The target is a stress-response A/B barrel domain-containing protein from Bacteroidota, possibly just one domain of it.

Target sequence: MIKHIVIWKFHESANGKTKAENIAEAVKRLLAMEGRIPGLLKIECGENITFNEAYWDLALYTEFDTENSLRIYETHPVHEEVKKCLALVRDKRVALDYMV

Starting nanobody, numbered sequentially along the chain: QVQLVESGGGLVRTGGSLRLSCAASGSIGSDHLFKWYRQAPGLQREWIATIDTENNTGYASSVEGRFTGSRENEETVYLYLNNLEPEDTAVYYCEVVDDVVQRDYWGQGTQVTVSS

Backbone model:
């Protein structure tokens, strides 16, 4: 099983929307991927709850049956549309993949 | 290695316009973002625009409607600065971000000075 984790920091405003509005849209789009991508077994998305400037804004947790399923996800049209939307409003992104 | 060179800065009067360019040399990957920032003396760096590989753009509220980013090609983007005000005086920087290959590159900046 492959675990794919992404954490983002968002700009304070972008494209006429606040950080909170852009995060809410991102959560909606990320969760809408559920059931639409082969081999994506689990998807969880959560906003930071700690009031600290060193903490980032949004986390995505996903599980895949195989590494090949993760590669398919990375270029899947459903994922690509979400990626394009986030790219214009997020500041930073980090990612980690691990196997169990 | 990738190098970024900003250009097009200069002295302009209030209400004037400039076109900044950012040119990358070297391999920057096929899935990258160009970002524009500015830094006025004594202030923190401010994000102002993002341009993706399909020429989609995002803007900070401070410049939306006045500044326009566009992509010329894979390695060159522009930032059109219109209706400039003295508060727009800053060093303007570009950054290239490639999340797939985890590369971040910065230019040395170009000075924009807006006189009243």
């Amino acid at each position: 099983m492959i675990k794919h984790i992404v954490i983002w920091k968002f700009h304070e405003s972008a494209n006429g929307k606040t950080k909170a509005e852009n995060i809410a849209e991102a959560v909606k789009r990320l969760l809408a991927m559920e059931g639409r991508i082969p081999g994506l077994l689990k998807i969880e998305c959560g906003e930071n709850i700690t009031f600290n400037e060193a903490y980032w804004d949004l986390a995505l947790y996903t599980e895949f049956d195989t590494e090949n399923s993760l590669r398919i996800y990375e270029t899947h049209p459903v994922h690509e549309e979400v990626k394009k939307c986030l790219a214009l409003v997020r500041d930073k992104r980090v990612a980690l993949d691990y196997m169990v | 290695q990738v190098q970024l060179v900003e250009s097009g800065g200069g002295l302009v009067r209030t209400g004037g316009s400039l076109r900044l360019s950012c040119a990358a040399s070297g391999s920057i990957g096929s899935d990258h973002l160009f970002k524009w920032y500015r830094q006025a003396p004594g202030l923190q760096r401010e994000w102002i625009a993002t341009i993706d590989t399909e020429n989609n753009t995002g803007y900070a509220s401070s410049v939306e409607g006045r500044f326009t980013g566009s992509r010329e090609n894979e390695e060159t983007v522009y930032l059109y600065l219109n209706n400039l005000e003295p508060e727009d005086t800053a060093v303007y920087y570009c950054e290239v971000v490639d999340d797939v290959v985890q590369r971040d590159y910065w230019g040395q900046g170009t000075q924009v000075t807006v006189s009243s």

Every structure and binding effect described here is computed, and none has been measured.

Suppose we introduce D31I and D99M into the nanobody. What happens to binding? Its Asp31, in CDR1, forms a salt bridge with target Lys83, while Asp99, in CDR3, pairs with target Arg90 and rests against Arg93.

Result: Predicted binding decreases sharply, and no reliable complex emerges. Hydrophobic side chains cannot form salt bridges, so losing one or both probably matters. The starting nanobody remains the parent sequence.

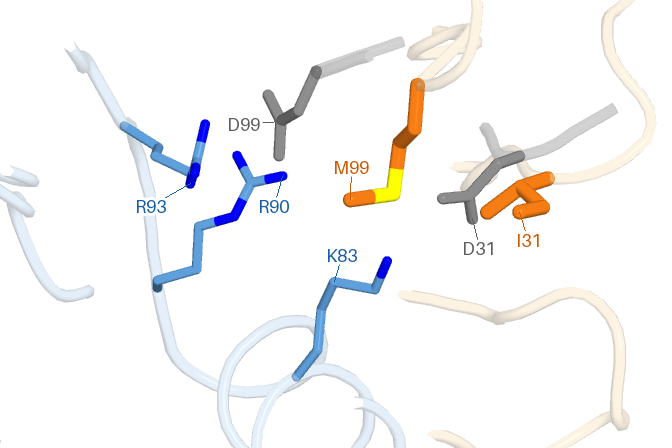
D31I and D99M near target Lys83, Arg90 and Arg93, with old side chains gray, new ones orange and target residues blue. Only one of the repeated predictions is pictured each time, with dashes for its possible hydrogen bonds; the text goes by what most predictions agree on, which may be fewer bonds.

How would you characterise the effect of S30D? Binder Ser30, in CDR1, has no consistent contact with the target.

Result: Neutral, with predicted binding essentially unaltered. Asp30 finds no partner either, which likely explains it. The substitution is not kept.

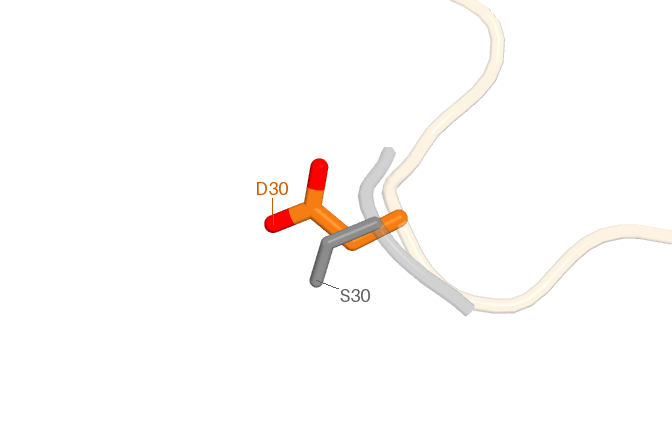
S30D, with no target residue close enough to draw.

Are T57P and Y59G bad news for binding? In CDR2, Thr57 grazes target Asn15 and Leu88, and Tyr59 hydrogen-bonds to Asn15 through its backbone.

Result: Yes, predicted binding suffers greatly, and the binder cannot be placed with confidence. Proline constrains a backbone and glycine loosens it, so either could disturb the segment that meets Asn15.

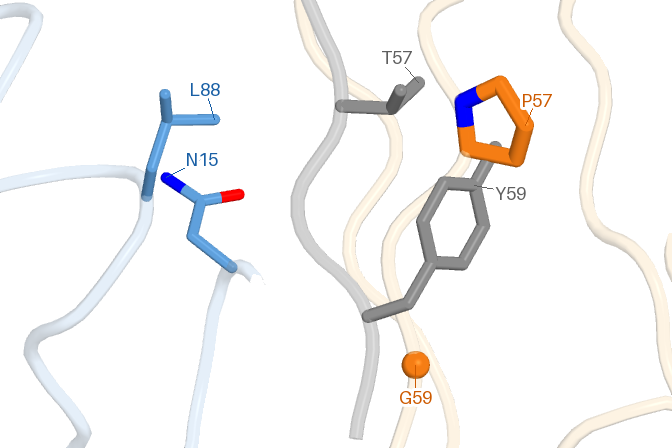
T57P and Y59G beside target Asn15 and Leu88.

What happens with L33P, T50L and D99G? Binder Leu33 (CDR1) lies against target Ala87, Thr50 (CDR2) against Leu88, and Asp99 pairs with Arg90.

Result: Predicted binding falls steeply, and the binder shifts. Pro33 now meets target Leu88, Leu50 meets Ala14, and Gly99 only brushes the target. The salt bridges to Lys83 and Arg90 disappear, and new hydrogen bonds from binder Lys35 and Tyr37 apparently cannot compensate.

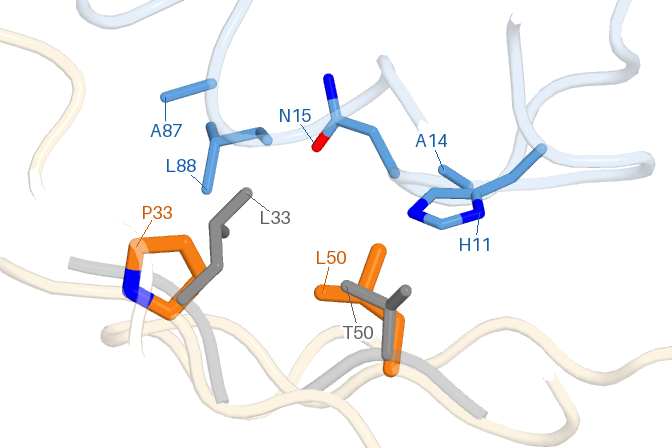
L33P and T50L near target Ala14, Ala87 and Leu88, with the old binder laid onto the new pose.

What is the effect of D31T, G58Y and D99E? The binder's two aspartates pair with target Lys83 and Arg90, while Gly58, in CDR2, skims Asn15 and Leu88.

Result: Very unfavourable in the prediction, with no dependable pose. Glu99 preserves its charge, so suspicion falls more on the lost acid at 31 or the bulky ring at 58.

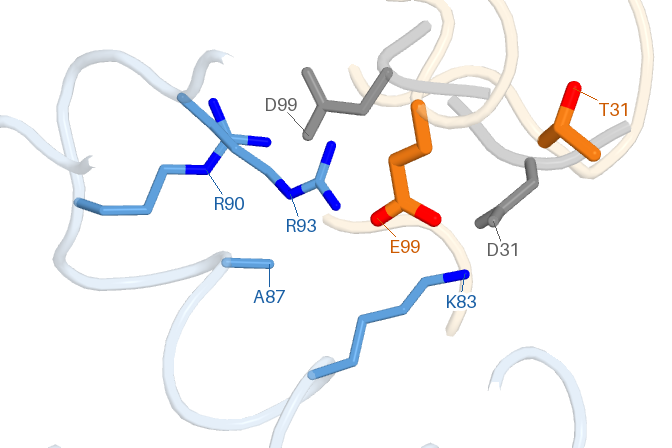
D31T and D99E near target Lys83, Arg90 and Arg93, with the variant laid onto the earlier pose.

Do L33I, V101T and R103E hurt? Binder Leu33 sits against target Ala87; Val101 and Arg103, in CDR3, make no lasting contact.

Result: Yes, predicted binding suffers. Ile33 only grazes target Ala87 and Arg90, and the other two still lack partners. Binder Asp52 gains contact with Leu88, and Asp99 takes over the Lys83 salt bridge from Asp31. These mixed changes leave the cause unclear.

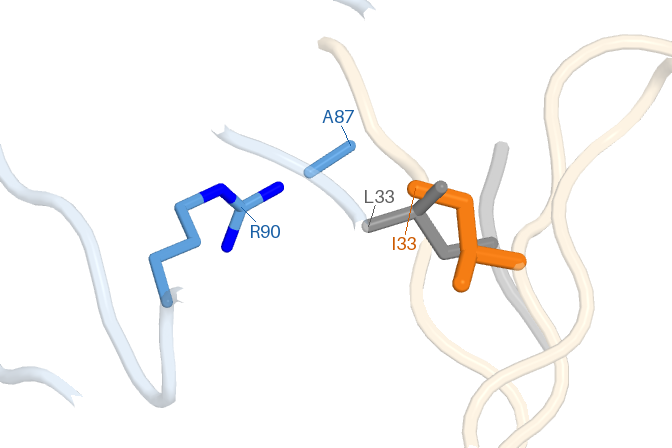
L33I beside target Ala87 and Arg90.

Suppose we make T50N and D99S. How does binding respond? Binder Thr50 contacts target Leu88, and Asp99 contacts Arg90 and Arg93.

Result: Predicted binding drops heavily, leaving no trustworthy pose. Serine cannot match an acid's attraction to arginine, and asparagine may be too polar for Leu88.

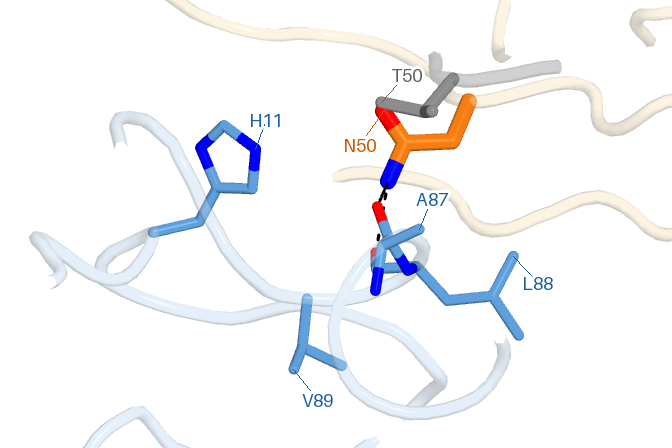
T50N near target His11, Ala87, Leu88 and Val89.

How would you describe T57Q alone? Binder Thr57 lightly touches target Asn15 and Leu88.

Result: Neutral, as predicted binding hardly moves. Gln57 makes the same faint contacts, suggesting this side chain contributes little. Binder Trp47 loses its hydrogen bond to target His11 at no evident cost. The parent sequence stands.

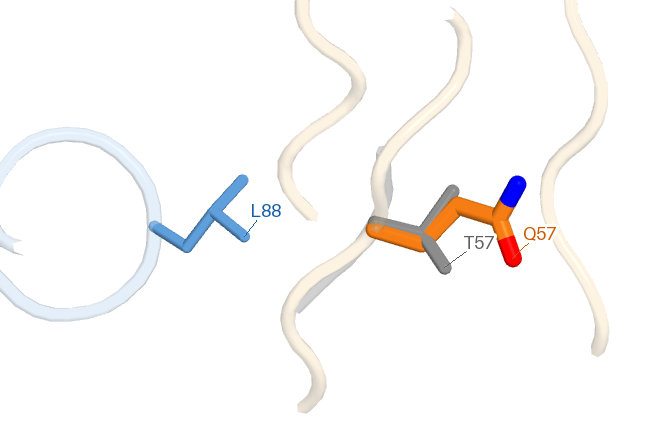
T57Q beside target Leu88.

Are D99E and Q102Y a problem? In CDR3, Asp99 pairs with target Arg90, and Gln102 just reaches Arg93.

Result: No, good news: predicted binding rises. Glu99 keeps the Arg90 salt bridge and adds a backbone hydrogen bond to target Lys83. Tyr102 settles against Arg93, a pairing that suits an aromatic ring and arginine's flat, charged tip. Either substitution could be responsible, and the gain comes despite losing binder Trp47's bond to His11. This design becomes the parent sequence.

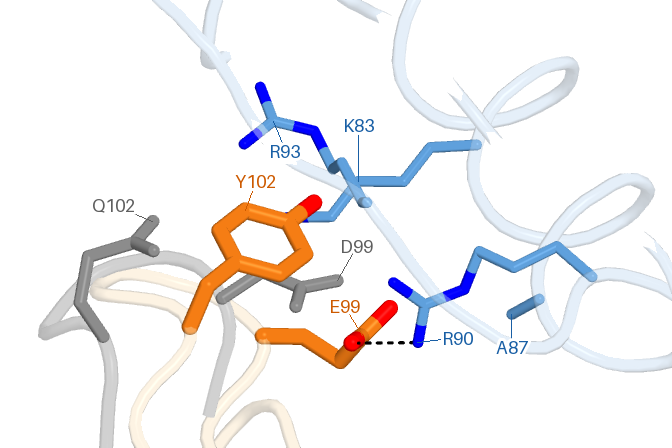
D99E and Q102Y near target Lys83, Arg90 and Arg93.

What happens if we introduce Y59R? Binder Tyr59 holds target Asn15 through backbone hydrogen bonds.

Result: Predicted binding increases. Arg59 keeps those bonds, and binder Asp52 now leans on target Leu88. The arginine side chain gains no partner, so the contacts do not fully explain the improvement. Y59R joins the parent sequence.

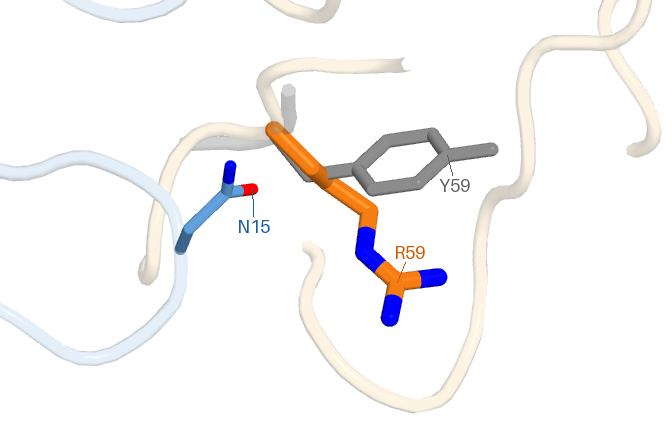
Y59R beside target Asn15.

How do N56Y, T57K and R59Q affect binding? In the parent sequence's CDR2, Asn56 rests on target Leu88, while the backbones of Thr57 and Arg59 bond to Asn15.

Result: Very unfavourably, with much weaker predicted binding. Tyr56 still meets Leu88, but Lys57 and Gln59 merely brush the target. Losing the hydrogen bonds to Asn15 is a plausible cause.

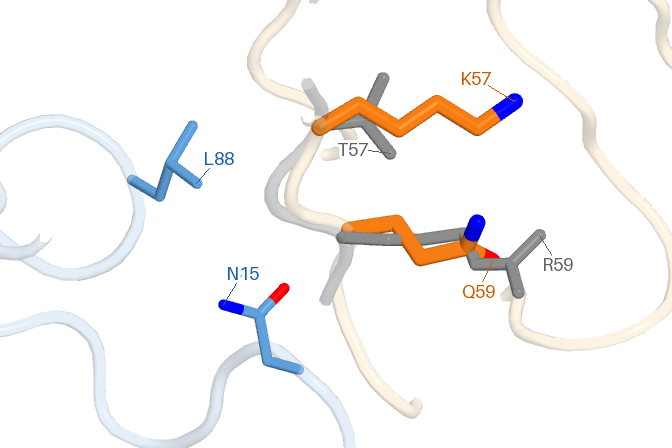
T57K and R59Q near target Asn15 and Leu88.

Is D52G bad news? Binder Asp52, in CDR2, lies against target Leu88.

Result: Yes, predicted binding suffers. Gly52 scarcely reaches Leu88, and a hydrogen bond gained between binder Lys35 and target Arg90's backbone does not make up the difference. Removing the side chain may cost packing or loosen the loop.

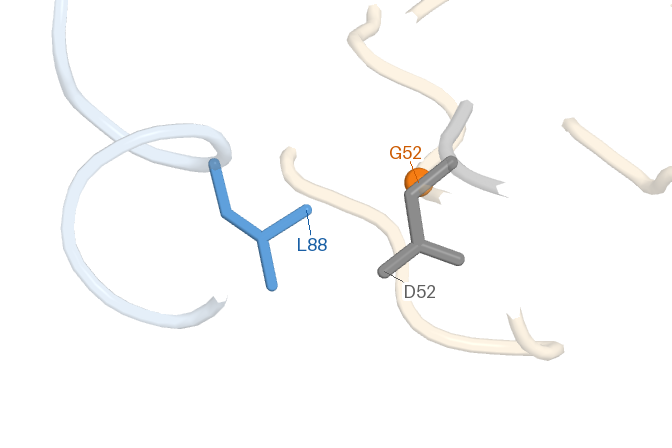
D52G beside target Leu88.

Suppose we combine L33V, G58S and V101T. What follows? Binder Leu33 contacts target Ala87, Gly58 skims Asn15 and Leu88, and Val101 has no regular partner.

Result: Predicted binding increases. Ser58 fits against target Leu88 and hydrogen-bonds to its backbone, while Val33 touches only lightly and Thr101 remains free. Binder Lys35 trades a bond to Asp91's backbone for one to Arg90's, Trp47 regains its bond to His11, and Asp52 eases off Leu88. The small serine hydroxyl is an appealing explanation, though it is not tested alone. All three enter the parent sequence.

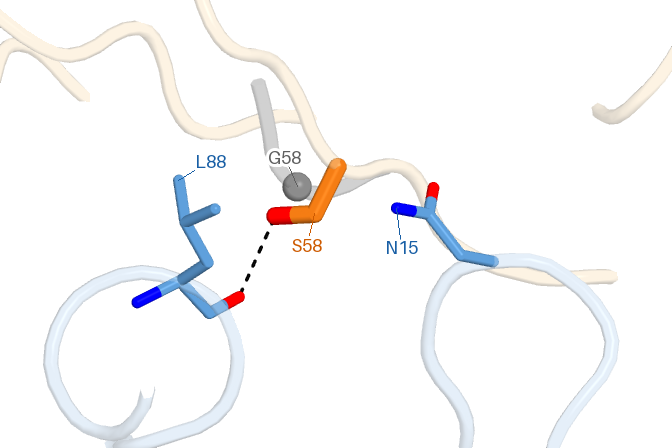
G58S near target Asn15 and Leu88.

What is the effect of V33F, T50K and V100I? Binder Val33 grazes target Ala87 and Arg90, Thr50 contacts Leu88, and Val100, in CDR3, has no stable contact.

Result: Strongly unfavourable for predicted binding. Phe33 rests on Ala87, and Ile100 stays free. Lys50 bonds to the backbones of target Ala87 and Arg90 but brings a positive charge close to Arg90. Repulsion or crowding may outweigh these additions, and even a new salt bridge from binder Lys35 to target Asp91.

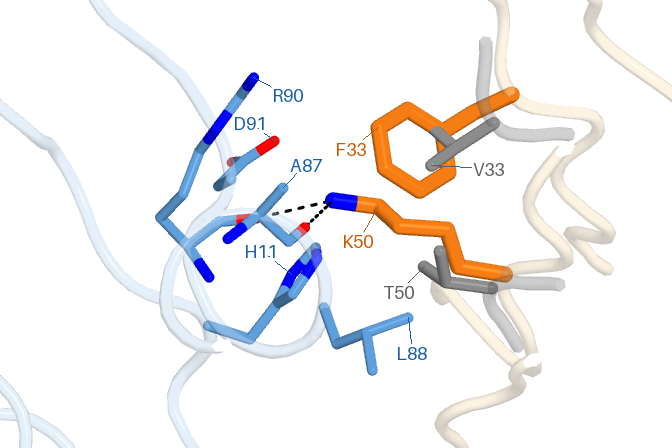
V33F and T50K near target Ala87, Leu88, Arg90 and Asp91.

Do N56L and S58K harm binding? Binder Asn56 now only brushes target Leu88, whereas Ser58 nestles against it and bonds to its backbone.

Result: Yes, predicted binding suffers badly. Leu56 adds little contact. Lys58 spreads across target Ala14, Asn15 and Leu88 without serine's hydrogen bond, and binder Ser61 loses its backbone bond to target Ser13. As with tyrosine earlier, position 58 may lack room for a large side chain.

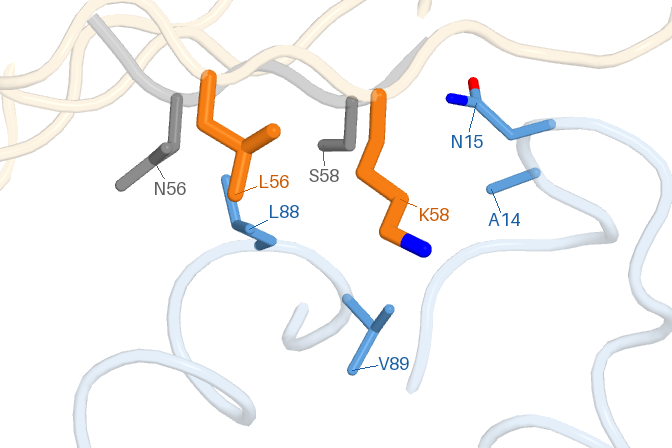
N56L and S58K near target Ala14, Asn15 and Leu88.

What happens with D31R and T50K? Binder Asp31 pairs with target Lys83, although it also sits near the like-charged Glu80, and Thr50 contacts Leu88.

Result: Predicted binding decreases sharply. Arg31 finds no lasting partner, Lys50 again approaches target Arg90, and hydrogen bonds from binder Lys35, Trp47 and Glu99 vanish. Extra positive charge probably suits the Lys83 and Arg90 region poorly.

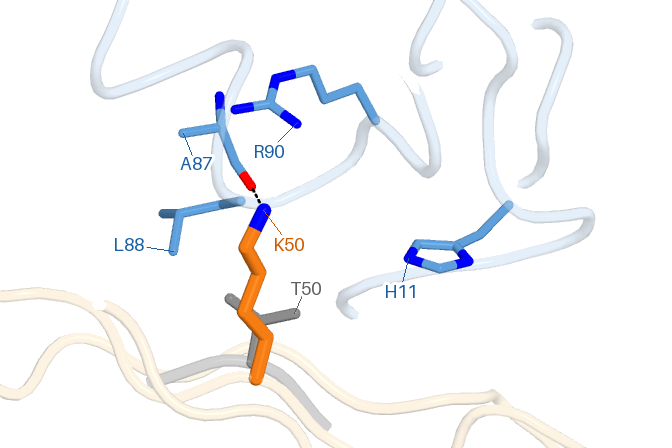
T50K near target His11, Ala87, Leu88 and Arg90.

How would you characterise N56F with Y102Q? Binder Asn56 grazes target Leu88, and Tyr102 lies against Arg93.

Result: Very unfavourable in the prediction. Phe56 gains no real packing, Gln102 only skims the target's arginines, and binder Glu99 loses its backbone bond to Lys83. This fits a useful role for the ring at 102, though Phe56 may share the blame.

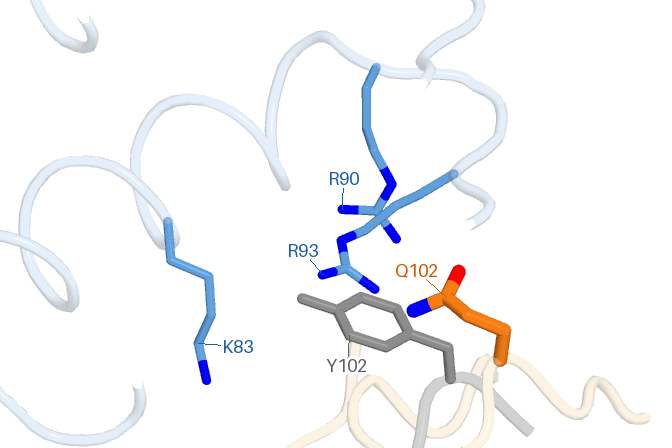
Y102Q near target Lys83, Arg90 and Arg93.

Are T50M and Y102D bad news? Binder Thr50 rests on target Leu88, and Tyr102 on Arg93.

Result: Yes, predicted binding falls a long way. Yet Met50 still contacts Leu88, and Asp102 forms salt bridges with both Arg90 and Arg93, although binder Trp47 loses its bond to His11. Perhaps charge pairing cannot replace the ring, or methionine is too long for its site.

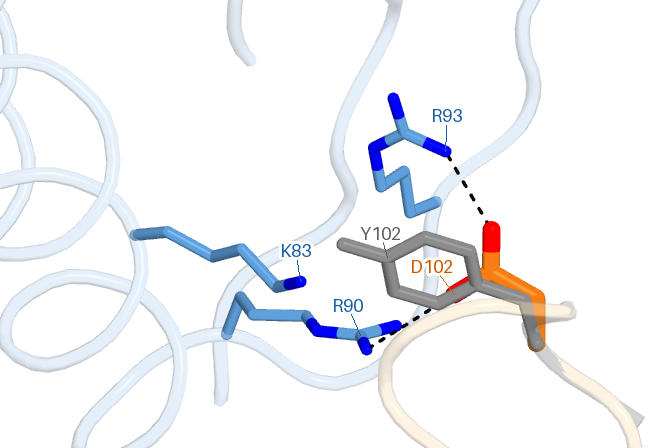
Y102D near target Lys83, Arg90 and Arg93.

Suppose we introduce T50I and Y102P, replacing those same partners of target Leu88 and Arg93. What happens to binding?

Result: Predicted binding decreases greatly. Ile50 keeps the Leu88 contact, but Pro102 has no consistent partner. Hydrogen bonds from binder Trp47, Arg59 and Glu99 are lost despite added packing on Leu88. Proline may distort CDR3, and isoleucine may crowd the interface.

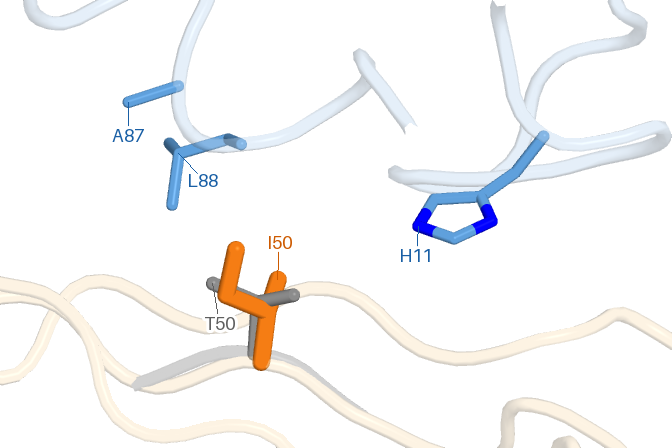
T50I near target His11, Ala87 and Leu88.

The best design carries L33V, G58S, Y59R, D99E, V101T and Y102 in place of glutamine (Q102Y). It is predicted to bind far better than the start, with a confidently modelled interface.

Final sequence: QVQLVESGGGLVRTGGSLRLSCAASGSIGSDHVFKWYRQAPGLQREWIATIDTENNTSRASSVEGRFTGSRENEETVYLYLNNLEPEDTAVYYCEVVDEVTYRDYWGQGTQVTVSS

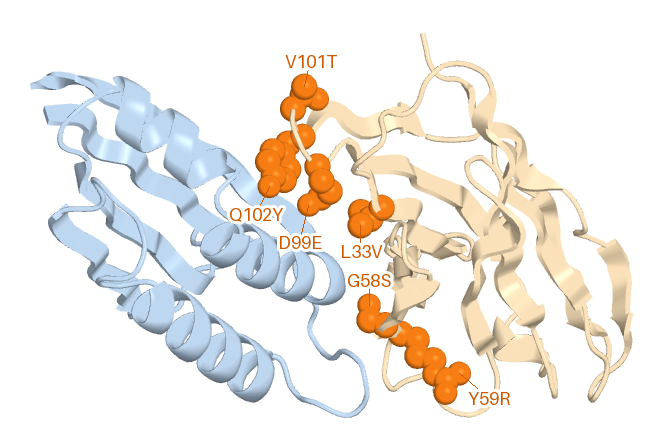
The final complex, with the target pale blue, the binder pale orange and side chains that differ from the start as orange spheres.

Against the target's basic residues, the predictions favor acids: binder Asp31 for Lys83, Glu54 for Lys84 and Glu99 for Arg90, with an aromatic Tyr102 against Arg93. Around target Leu88 they favor small polar side chains, Thr50 and Ser58, and keeping Asp52 over glycine. Along the target loop from His11 to Asn15, the favored design uses the ring of binder Trp47, the hydroxyl and backbone of Ser61, and the backbones of Thr57 and Arg59. Binder Lys35 adds a hydrogen bond to Arg90's backbone.

The predictions disfavor removing the acid at 31 or 99, replacing Thr50 or Tyr102, putting large side chains at 56 or 58, and introducing proline at the contact sites tried. These warnings come from combined substitutions, so they are patterns rather than isolated effects. Even so, they show that extra hydrogen bonds or salt bridges do not guarantee better predicted binding.